Student: The target is a dehydratase from Pseudomonadota.

Target sequence: MSRKDVSQLRFRELKVGDRFHLGERTLRREEMIEFASKYDPQPFHLEDAATREHPLFERMSASGWHSALVLHLFIADFWKRTKLRGLAGAGVSEIKWATPVYAGEPLHGEMEIEMVRVSASKPGLGLVTMCATLHKADGQLATRLKITGVFESD

Starting minibinder: HDDNEEEAAAAEAELENFRSLFKQFYLGDENSATGLSKEEKEEALKAFDKFADFLRDLAKAGKITADEVFRLMNKFFDKFDEWLKNR

Structure prediction before any mutation:
Amino acid sequence: MSRKDVSQLRFRELKVGDRFHLGERTLRREEMIEFASKYDPQPFHLEDAATREHPLFERMSASGWHSALVLHLFIADFWKRTKLRGLAGAGVSEIKWATPVYAGEPLHGEMEIEMVRVSASKPGLGLVTMCATLHKADGQLATRLKITGVFESD
Amino acid sequence: HDDNEEEAAAAEAELENFRSLFKQFYLGDENSATGLSKEEKEEALKAFDKFADFLRDLAKAGKITADEVFRLMNKFFDKFDEWLKNR
Repeated sequence: MSRKDVSQLRFRELKVGDRFHLGERTLRREEMIEFASKYDPQPFHLEDAATREHPLFERMSASGWHSALVLHLFIADFWKRTKLRGLAGAGVSEIKWATPVYAGEPLHGEMEIEMVRVSASKPGLGLVTMCATLHKADGQLATRLKITGVFESD
Repeated sequence: HDDNEEEAAAAEAELENFRSLFKQFYLGDENSATGLSKEEKEEALKAFDKFADFLRDLAKAGKITADEVFRLMNKFFDKFDEWLKNR
């Protein structure tokens, strides 16, 4: 079930199978280069000329790590709009870079809740596993991130 | 080829993630709220590892997917929750 207003959502109301819209983003060429220059300085993330005969990229593409960061920022922003208090990351079990991301492409994020559990050993803490996906305008998958977070459970 | 190796790696990642969660958030340390003895925690982890090894073998053989591993590990946690409640 999709929810439009999550401002009052609390941990006890989360259910496995809940789906949420996260947000929209279009990356600018300049920010893609800035990120890659610091964190993933591959020629094909810095200039179009490096992709001339590249088997996977038609023009300069975003670092995969940059696209994962966009998703993570969407997730963080989503939880800020709720009553849930996130405390820590407990792990990432999947990052998939399914298709290249190019400057100017509208992207949108979606999230499905795949686990909600109260910690047996640490009362007041809960675990939430999120499968977040970044999509292009036509629905094609760009990036998938599966992450478990620790939240206050009430 | 590559799909099978990727799927087995994804299954392994799920199993390791669940093991970490089980230790930290279900078993805890000696002072956890569950009241489990050191011996009970050791036996629970052994049971977890035996089930995880079984799933790992099935995943390596291509008989289950990483998503199925995730679902089966959630069922393991459900049964552990039930056991804790009935102690």

Tutor: All structures and outcomes here are computed predictions, with no assay behind them.

Student: The first round swaps the binder's L to F at position 21, Y to N at 26 and F to V at 77. L21 packs against the target's L127 and T148, Y26 hydrogen-bonds to R117 and touches A120, and F77 lies against R117. Does the binder stick better?

Tutor: No, predicted binding is worse, so the starting design remains our baseline. F21 adds the target's A90 and M115, and V77 still meets R117, but N26 only grazes the surface. Losing the tyrosine's reach and hydrogen bond may outweigh the extra packing.

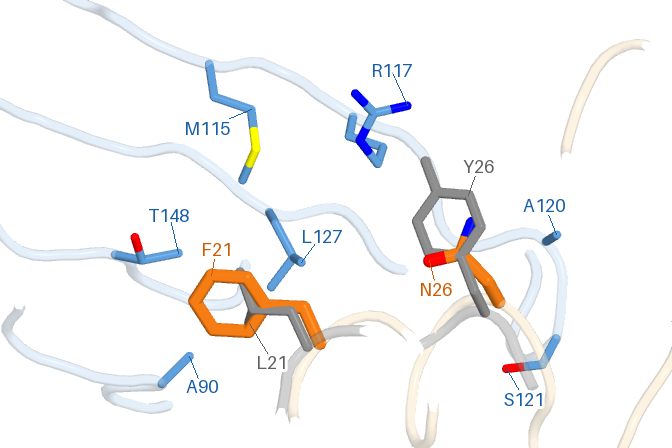
L to F at 21 and Y to N at 26 near target M115, R117 and L127, with old side chains gray, new ones orange and target residues blue. Throughout, dashed lines are the polar contacts of just the one model drawn; only those that persist from model to model count as bonds in the text.

Student: Next come F to L at position 25, D to R at 78 and D to Q at 81. F25 packs against target S119, K122, L127 and V150 while its backbone bonds to S119 through S121. Both aspartates form salt bridges with target R117. Would this mature affinity?

Tutor: No, predicted affinity erodes sharply, and no reliable complex emerges. Removing two negative charges beside R117 and adding a positive one is a plausible cause.

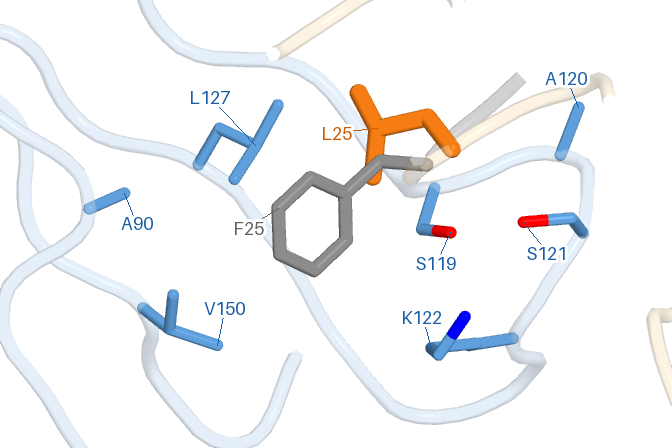
F to L at 25, overlaid on the earlier pose, near target S119, L127 and V150.

Student: Is binding impaired by E to S at position 14 and A to Y at 33? E14, on the first helix, hydrogen-bonds to target S93 and pairs with K146. A33, in a loop, bonds backbone to backbone with target S121 and touches P123.

Tutor: Yes, severely in the prediction, which leaves the binder's placement uncertain. Serine cannot keep the salt bridge, and tyrosine may crowd the closely fitted loops.

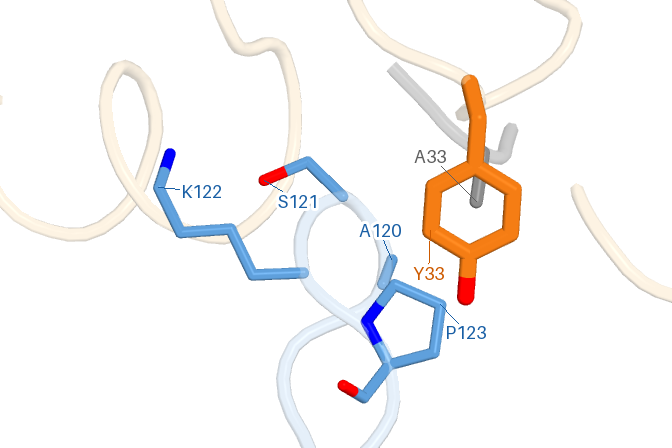
A to Y at 33, overlaid on the earlier pose, near target S121 and P123.

Student: Is a variant with E to Q at position 6, S to M at 32 and F to Y at 70 worth pursuing? E6 pairs with target K96, S32 touches S121, and F70, on the third helix, rests on E114, T129 and K146.

Tutor: No, it is predicted to bind far worse, with no dependable pose. Lost charge, extra loop bulk or an awkward hydroxyl could each contribute.

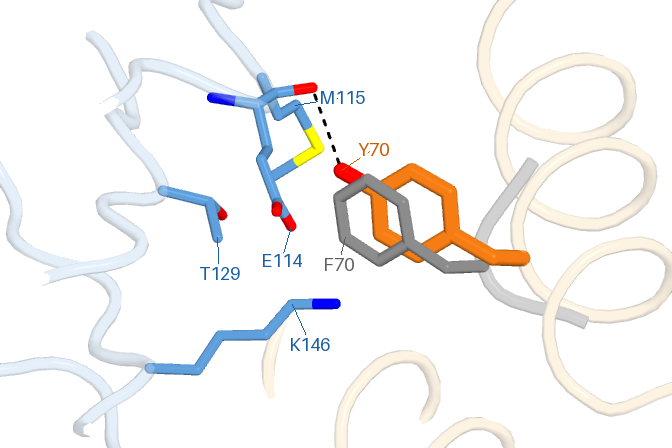
F to Y at 70 near target E114, T129 and K146.

Student: Would A to S at position 13 and Y to R at 26 make the binder better? A13 just brushes target S93, and Y26 bonds to R117.

Tutor: Probably not; the prediction looks much worse. S13 and R26 hydrogen-bond to the target backbone at S93 and V118, respectively. However, the R117 bond goes, as do binder F18's packing on M115 and F25's backbone bond to S121's side chain. A positive charge near R117 is probably unwelcome.

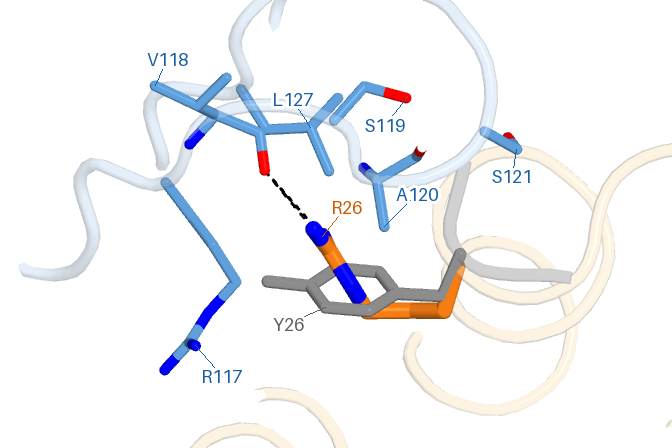
Y to R at 26 near target R117, V118 and A120.

Student: Do E to D at position 7 and F to L at 25 tighten binding? E7 has no lasting contact, while F25 reaches target L127 and V150.

Tutor: No, modelled binding weakens. D7 stays clear of the target. L25 keeps L127 and touches R117 but misses K122 and V150, and the hydrogen bonds from binder E14 and Y26 disappear. Leucine seems to fill the ring's space poorly.

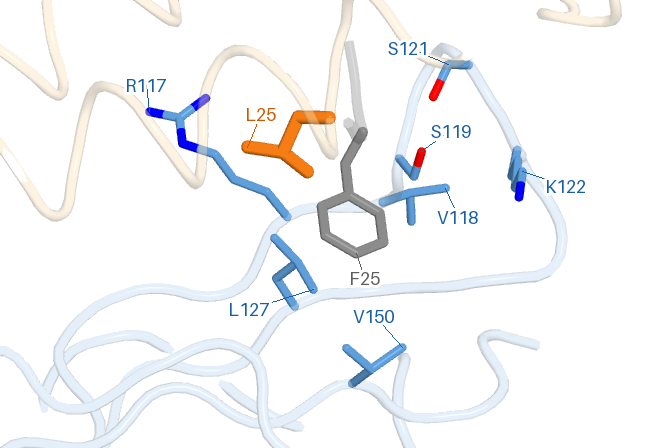
F to L at 25 near target R117, L127 and V150.

Student: What about E to Q at position 6, F to I at 25 and L to F at 84? E6 pairs with target K96, F25 grips the 119–122 loop and nearby strands, and L84 skims A120. Is this affinity-maturing?

Tutor: No, computed affinity falls. F84 gains packing on target A120 and S121, but Q6 loses its partner and I25 retains only L127. Again, a smaller side chain at 25 may be the trouble.

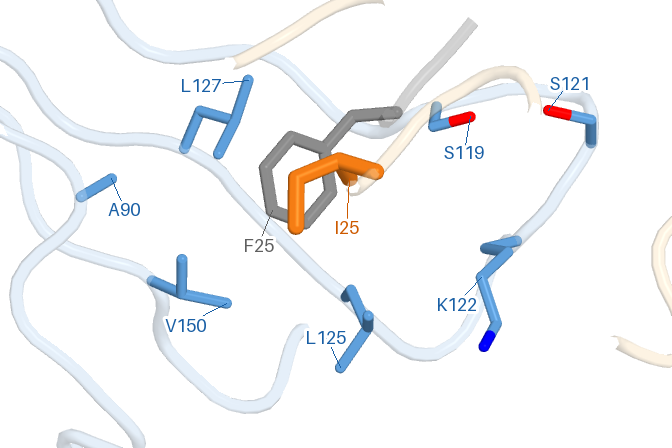
F to I at 25 near target S119, L127 and V150.

Student: Is binding harmed by E to R at position 14, L to A at 27 and D to N at 81? E14 pairs with target K146, L27 hardly meets S121, and D81 pairs with R117.

Tutor: Yes, the predicted loss is large, and no convincing pose remains. Neither salt bridge is possible now, and R14 would likely repel K146.

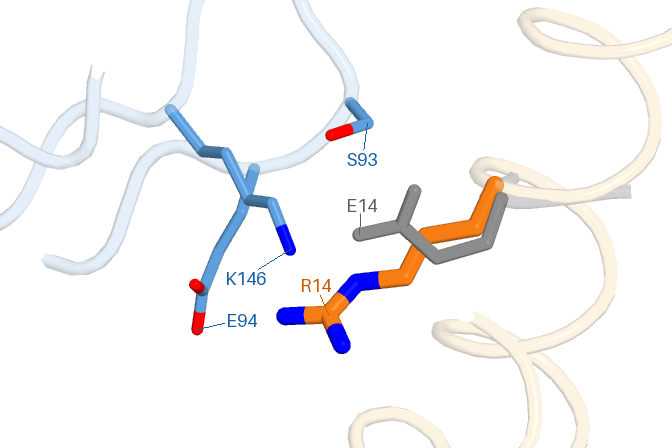
E to R at 14, overlaid on the earlier pose, near target S93 and K146.

Student: Should we pursue E to D at position 6, E to M at 14 and Y to M at 26? The old residues bond to target K96, to S93 and K146, and to R117, respectively.

Tutor: No, expected binding is far poorer. D6 loses contact, M14 only brushes its partners, and M26 packs against R117 and A120 without hydrogen bonding. Greasy contact apparently cannot replace these polar links.

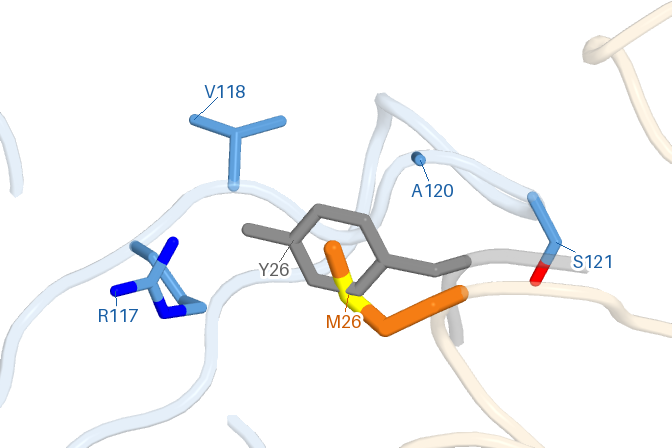
Y to M at 26 near target R117 and A120.

Student: Would N to L at position 4, L to V at 15 and K to D at 85 improve the binder? None of these holds a steady contact with the target.

Tutor: Probably, yes. Predicted binding improves, and all three swaps enter the baseline. The new residues stay off the target too, and binder F25 even loses K122, so the contacts don't explain the gain.

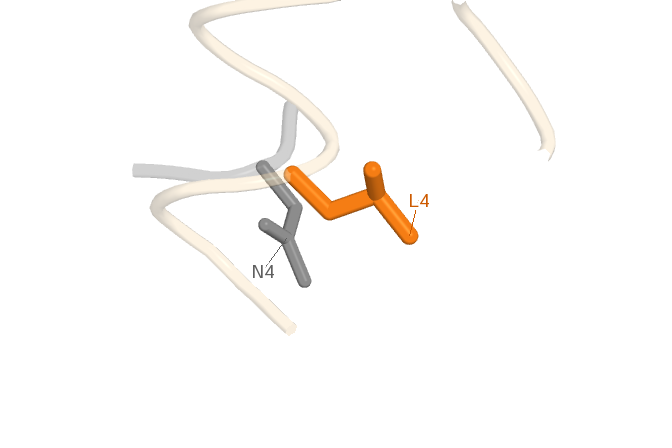
N to L at 4, with no target residue close enough to draw.

Student: Does that baseline stick better with F to L at position 25 and A to Q at 33? F25 packs on target S119, L127 and V150, and A33 sits against S121 and P123.

Tutor: No, it is predicted to bind much worse. L25 again misses V150, while Q33 loses P123 and the backbone bond to S121. The drop is steeper than with the leucine in round six, hinting that 33 needs to stay small, though the other residues differ too.

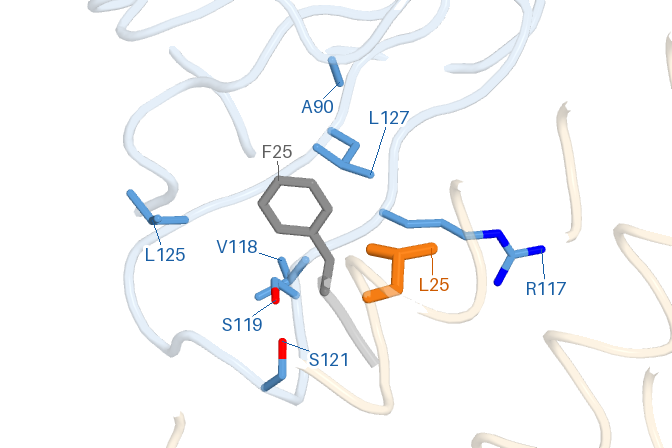
F to L at 25 near target R117, S119 and L127.

Student: Would F to W at position 18, F to W at 25 and D to R at 81 mature affinity? F18 rests on target M115, F25 on L127 and V150, and D81 pairs with R117.

Tutor: No, modelled affinity drops steeply, without a trustworthy pose. The larger rings may not fit, and R81 would set a positive charge against R117.

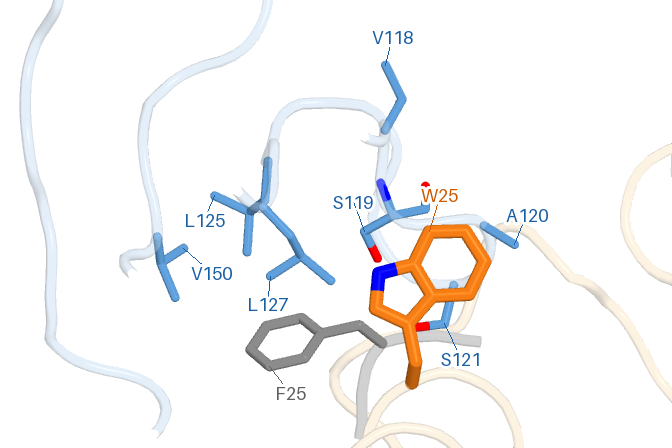
F to W at 25, overlaid on the earlier pose, near target L125, L127 and V150.

Student: Is binding impaired by E to L at position 14 and N to D at 74? E14 bonds to target S93 and K146, while N74 touches M115 and hydrogen-bonds to R117.

Tutor: Yes, heavily, by prediction. D74 gains a salt bridge to R117 but leaves M115, and binder Y26 stops bonding to R117. L14 merely grazes S93. The new bridge seems unable to repay those losses.

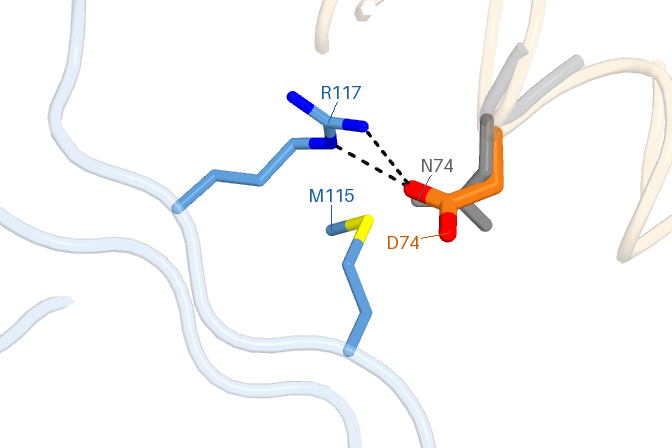
N to D at 74 near target M115 and R117.

Student: Is Y to W at position 26, with F to L at 70 and D to E at 81, worth pursuing? Y26 and D81 both bond to target R117, and F70 covers E114, T129 and K146.

Tutor: No, computed binding is worse. E81 keeps the bridge, and W26 reaches L127 but drops the hydrogen bond. L70 touches only E114, and binder D67 now pairs with K146 while approaching the like-charged E114. Reduced coverage at 70 may be part of the cost.

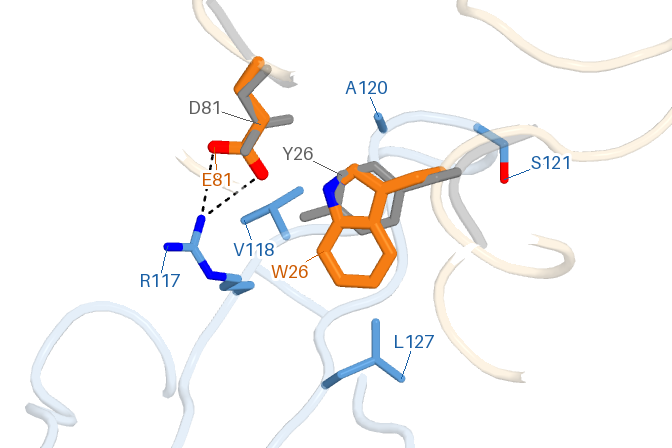
Y to W at 26 and D to E at 81 near target R117, A120 and L127.

Student: Would N to L at position 17 and K to R at 41 make the binder better? N17 packs against target S93, and K41, on the second helix, has no steady contact.

Tutor: Probably, yes; the prediction improves, and both swaps join the baseline. L17 lightly touches the target's strands at A90, G91, S93 and T148, while R41 remains apart. Leucine may suit that uncharged patch, but the contacts are faint and neither swap appears alone.

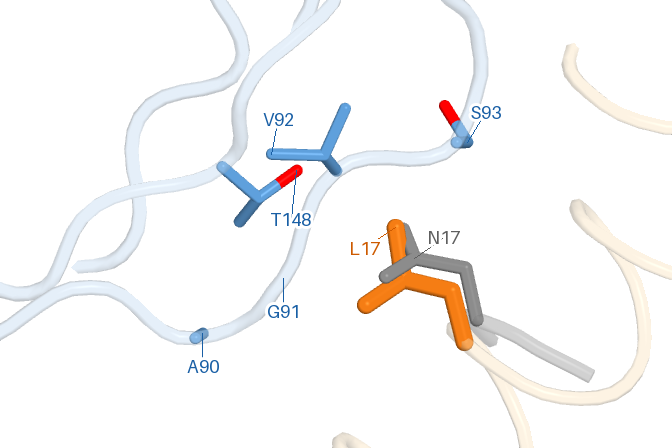
N to L at 17 near target A90, G91, S93 and T148.

Student: Do L to F at position 17, S to N at 20 and R to K at 71 strengthen binding? L17 skims that patch, and the other two make no lasting contact.

Tutor: No, predicted binding declines. N20 and K71 stay clear, and F17 packs onto target G91 and T148. Yet binder L21 loses T148 and E14 loses its bond to S93, suggesting that the ring displaces its neighbors.

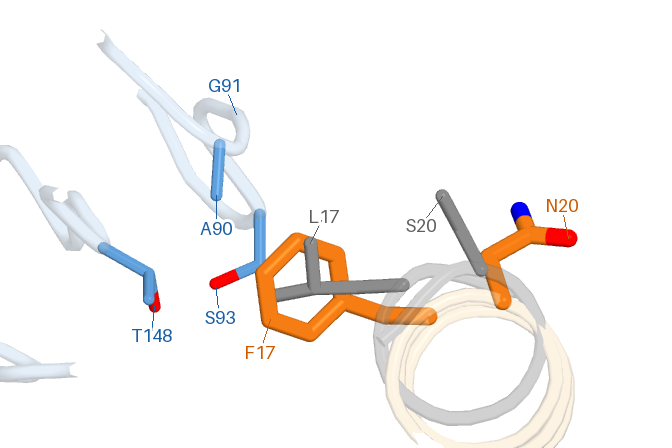
L to F at 17 and S to N at 20 near target G91, S93 and T148.

Student: Would E to Q at position 14 and Y to F at 26 count as affinity-maturing? E14 bonds to target S93 and K146, and Y26 to R117.

Tutor: No, expected affinity erodes badly. Q14 keeps the S93 bond but not the salt bridge, although binder D67 picks up K146. F26 packs on R117 and L127 without a hydrogen bond. With shapes so similar, the missing charge, the missing hydroxyl or both probably matter.

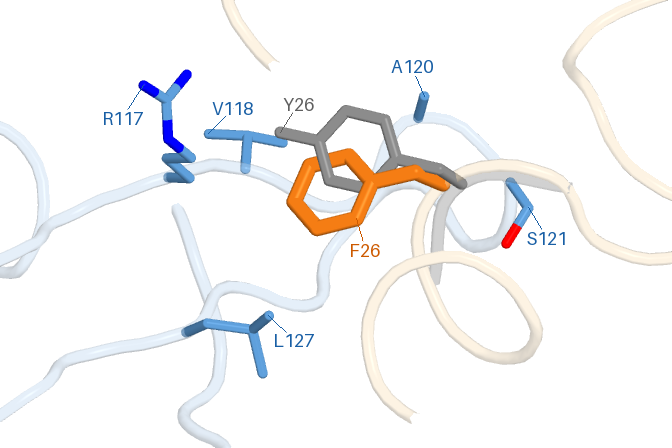
Y to F at 26 near target R117 and L127.

Student: Is binding impaired by F to I at position 25, Y to H at 26 and F to E at 77? F25 now packs on target S119, L125, L127 and V150, Y26 bonds to R117, and F77 lies against it.

Tutor: Yes, greatly in the prediction, with no credible pose. E77 could in principle pair with R117, but replacing three large rings probably removes too much packing.

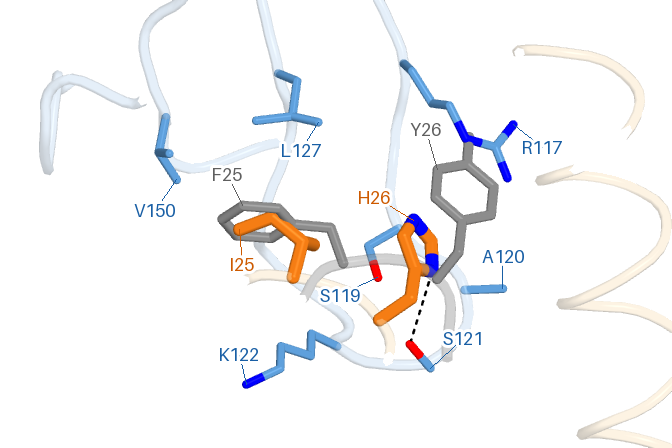
F to I at 25 and Y to H at 26 near target R117, L127 and V150.

Student: Which design comes out best overall?

Tutor: The baseline from round fifteen, with L4, V15, L17, R41 and D85. It is predicted to bind better than the start, with a confidently modelled interface.

Its sequence is: HDDLEEEAAAAEAEVELFRSLFKQFYLGDENSATGLSKEEREEALKAFDKFADFLRDLAKAGKITADEVFRLMNKFFDKFDEWLDNR

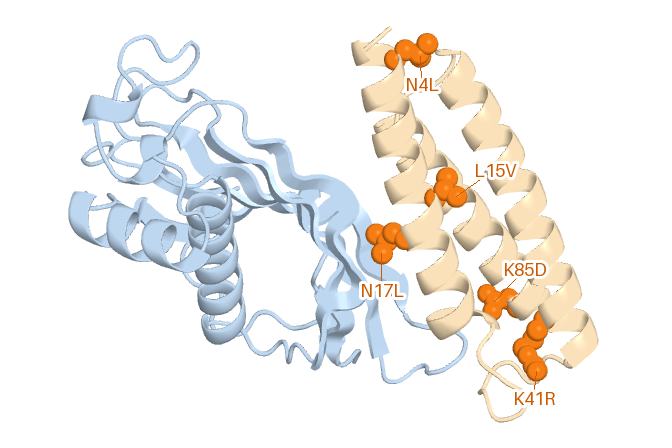
The whole final complex, with the target pale blue, the binder pale orange and side chains that differ from the start as orange spheres.

Student: What does this target want from a binder?

Tutor: Swaps always come in groups, so single-position lessons are inferences. The predictions favor a negative charge at binder position 14, facing target K146 and S93. Around target R117, they favor acids at 78 and 81, a hydrogen-bonding tyrosine at 26, asparagine at 74 and phenylalanine at 77.

For packing, they favor phenylalanine at 25 against the target's L125, L127 and V150, with F18, L21 and F70 covering the neighboring strands and leucine over phenylalanine at 17. Small residues at 32 and 33 appear to suit the target's loop around S121.

They disfavor positive charges facing R117 or K146, resizing the ring at 25, adding bulk to the binder's loop, and trading the polar links at 14 and 26 for greasy contact.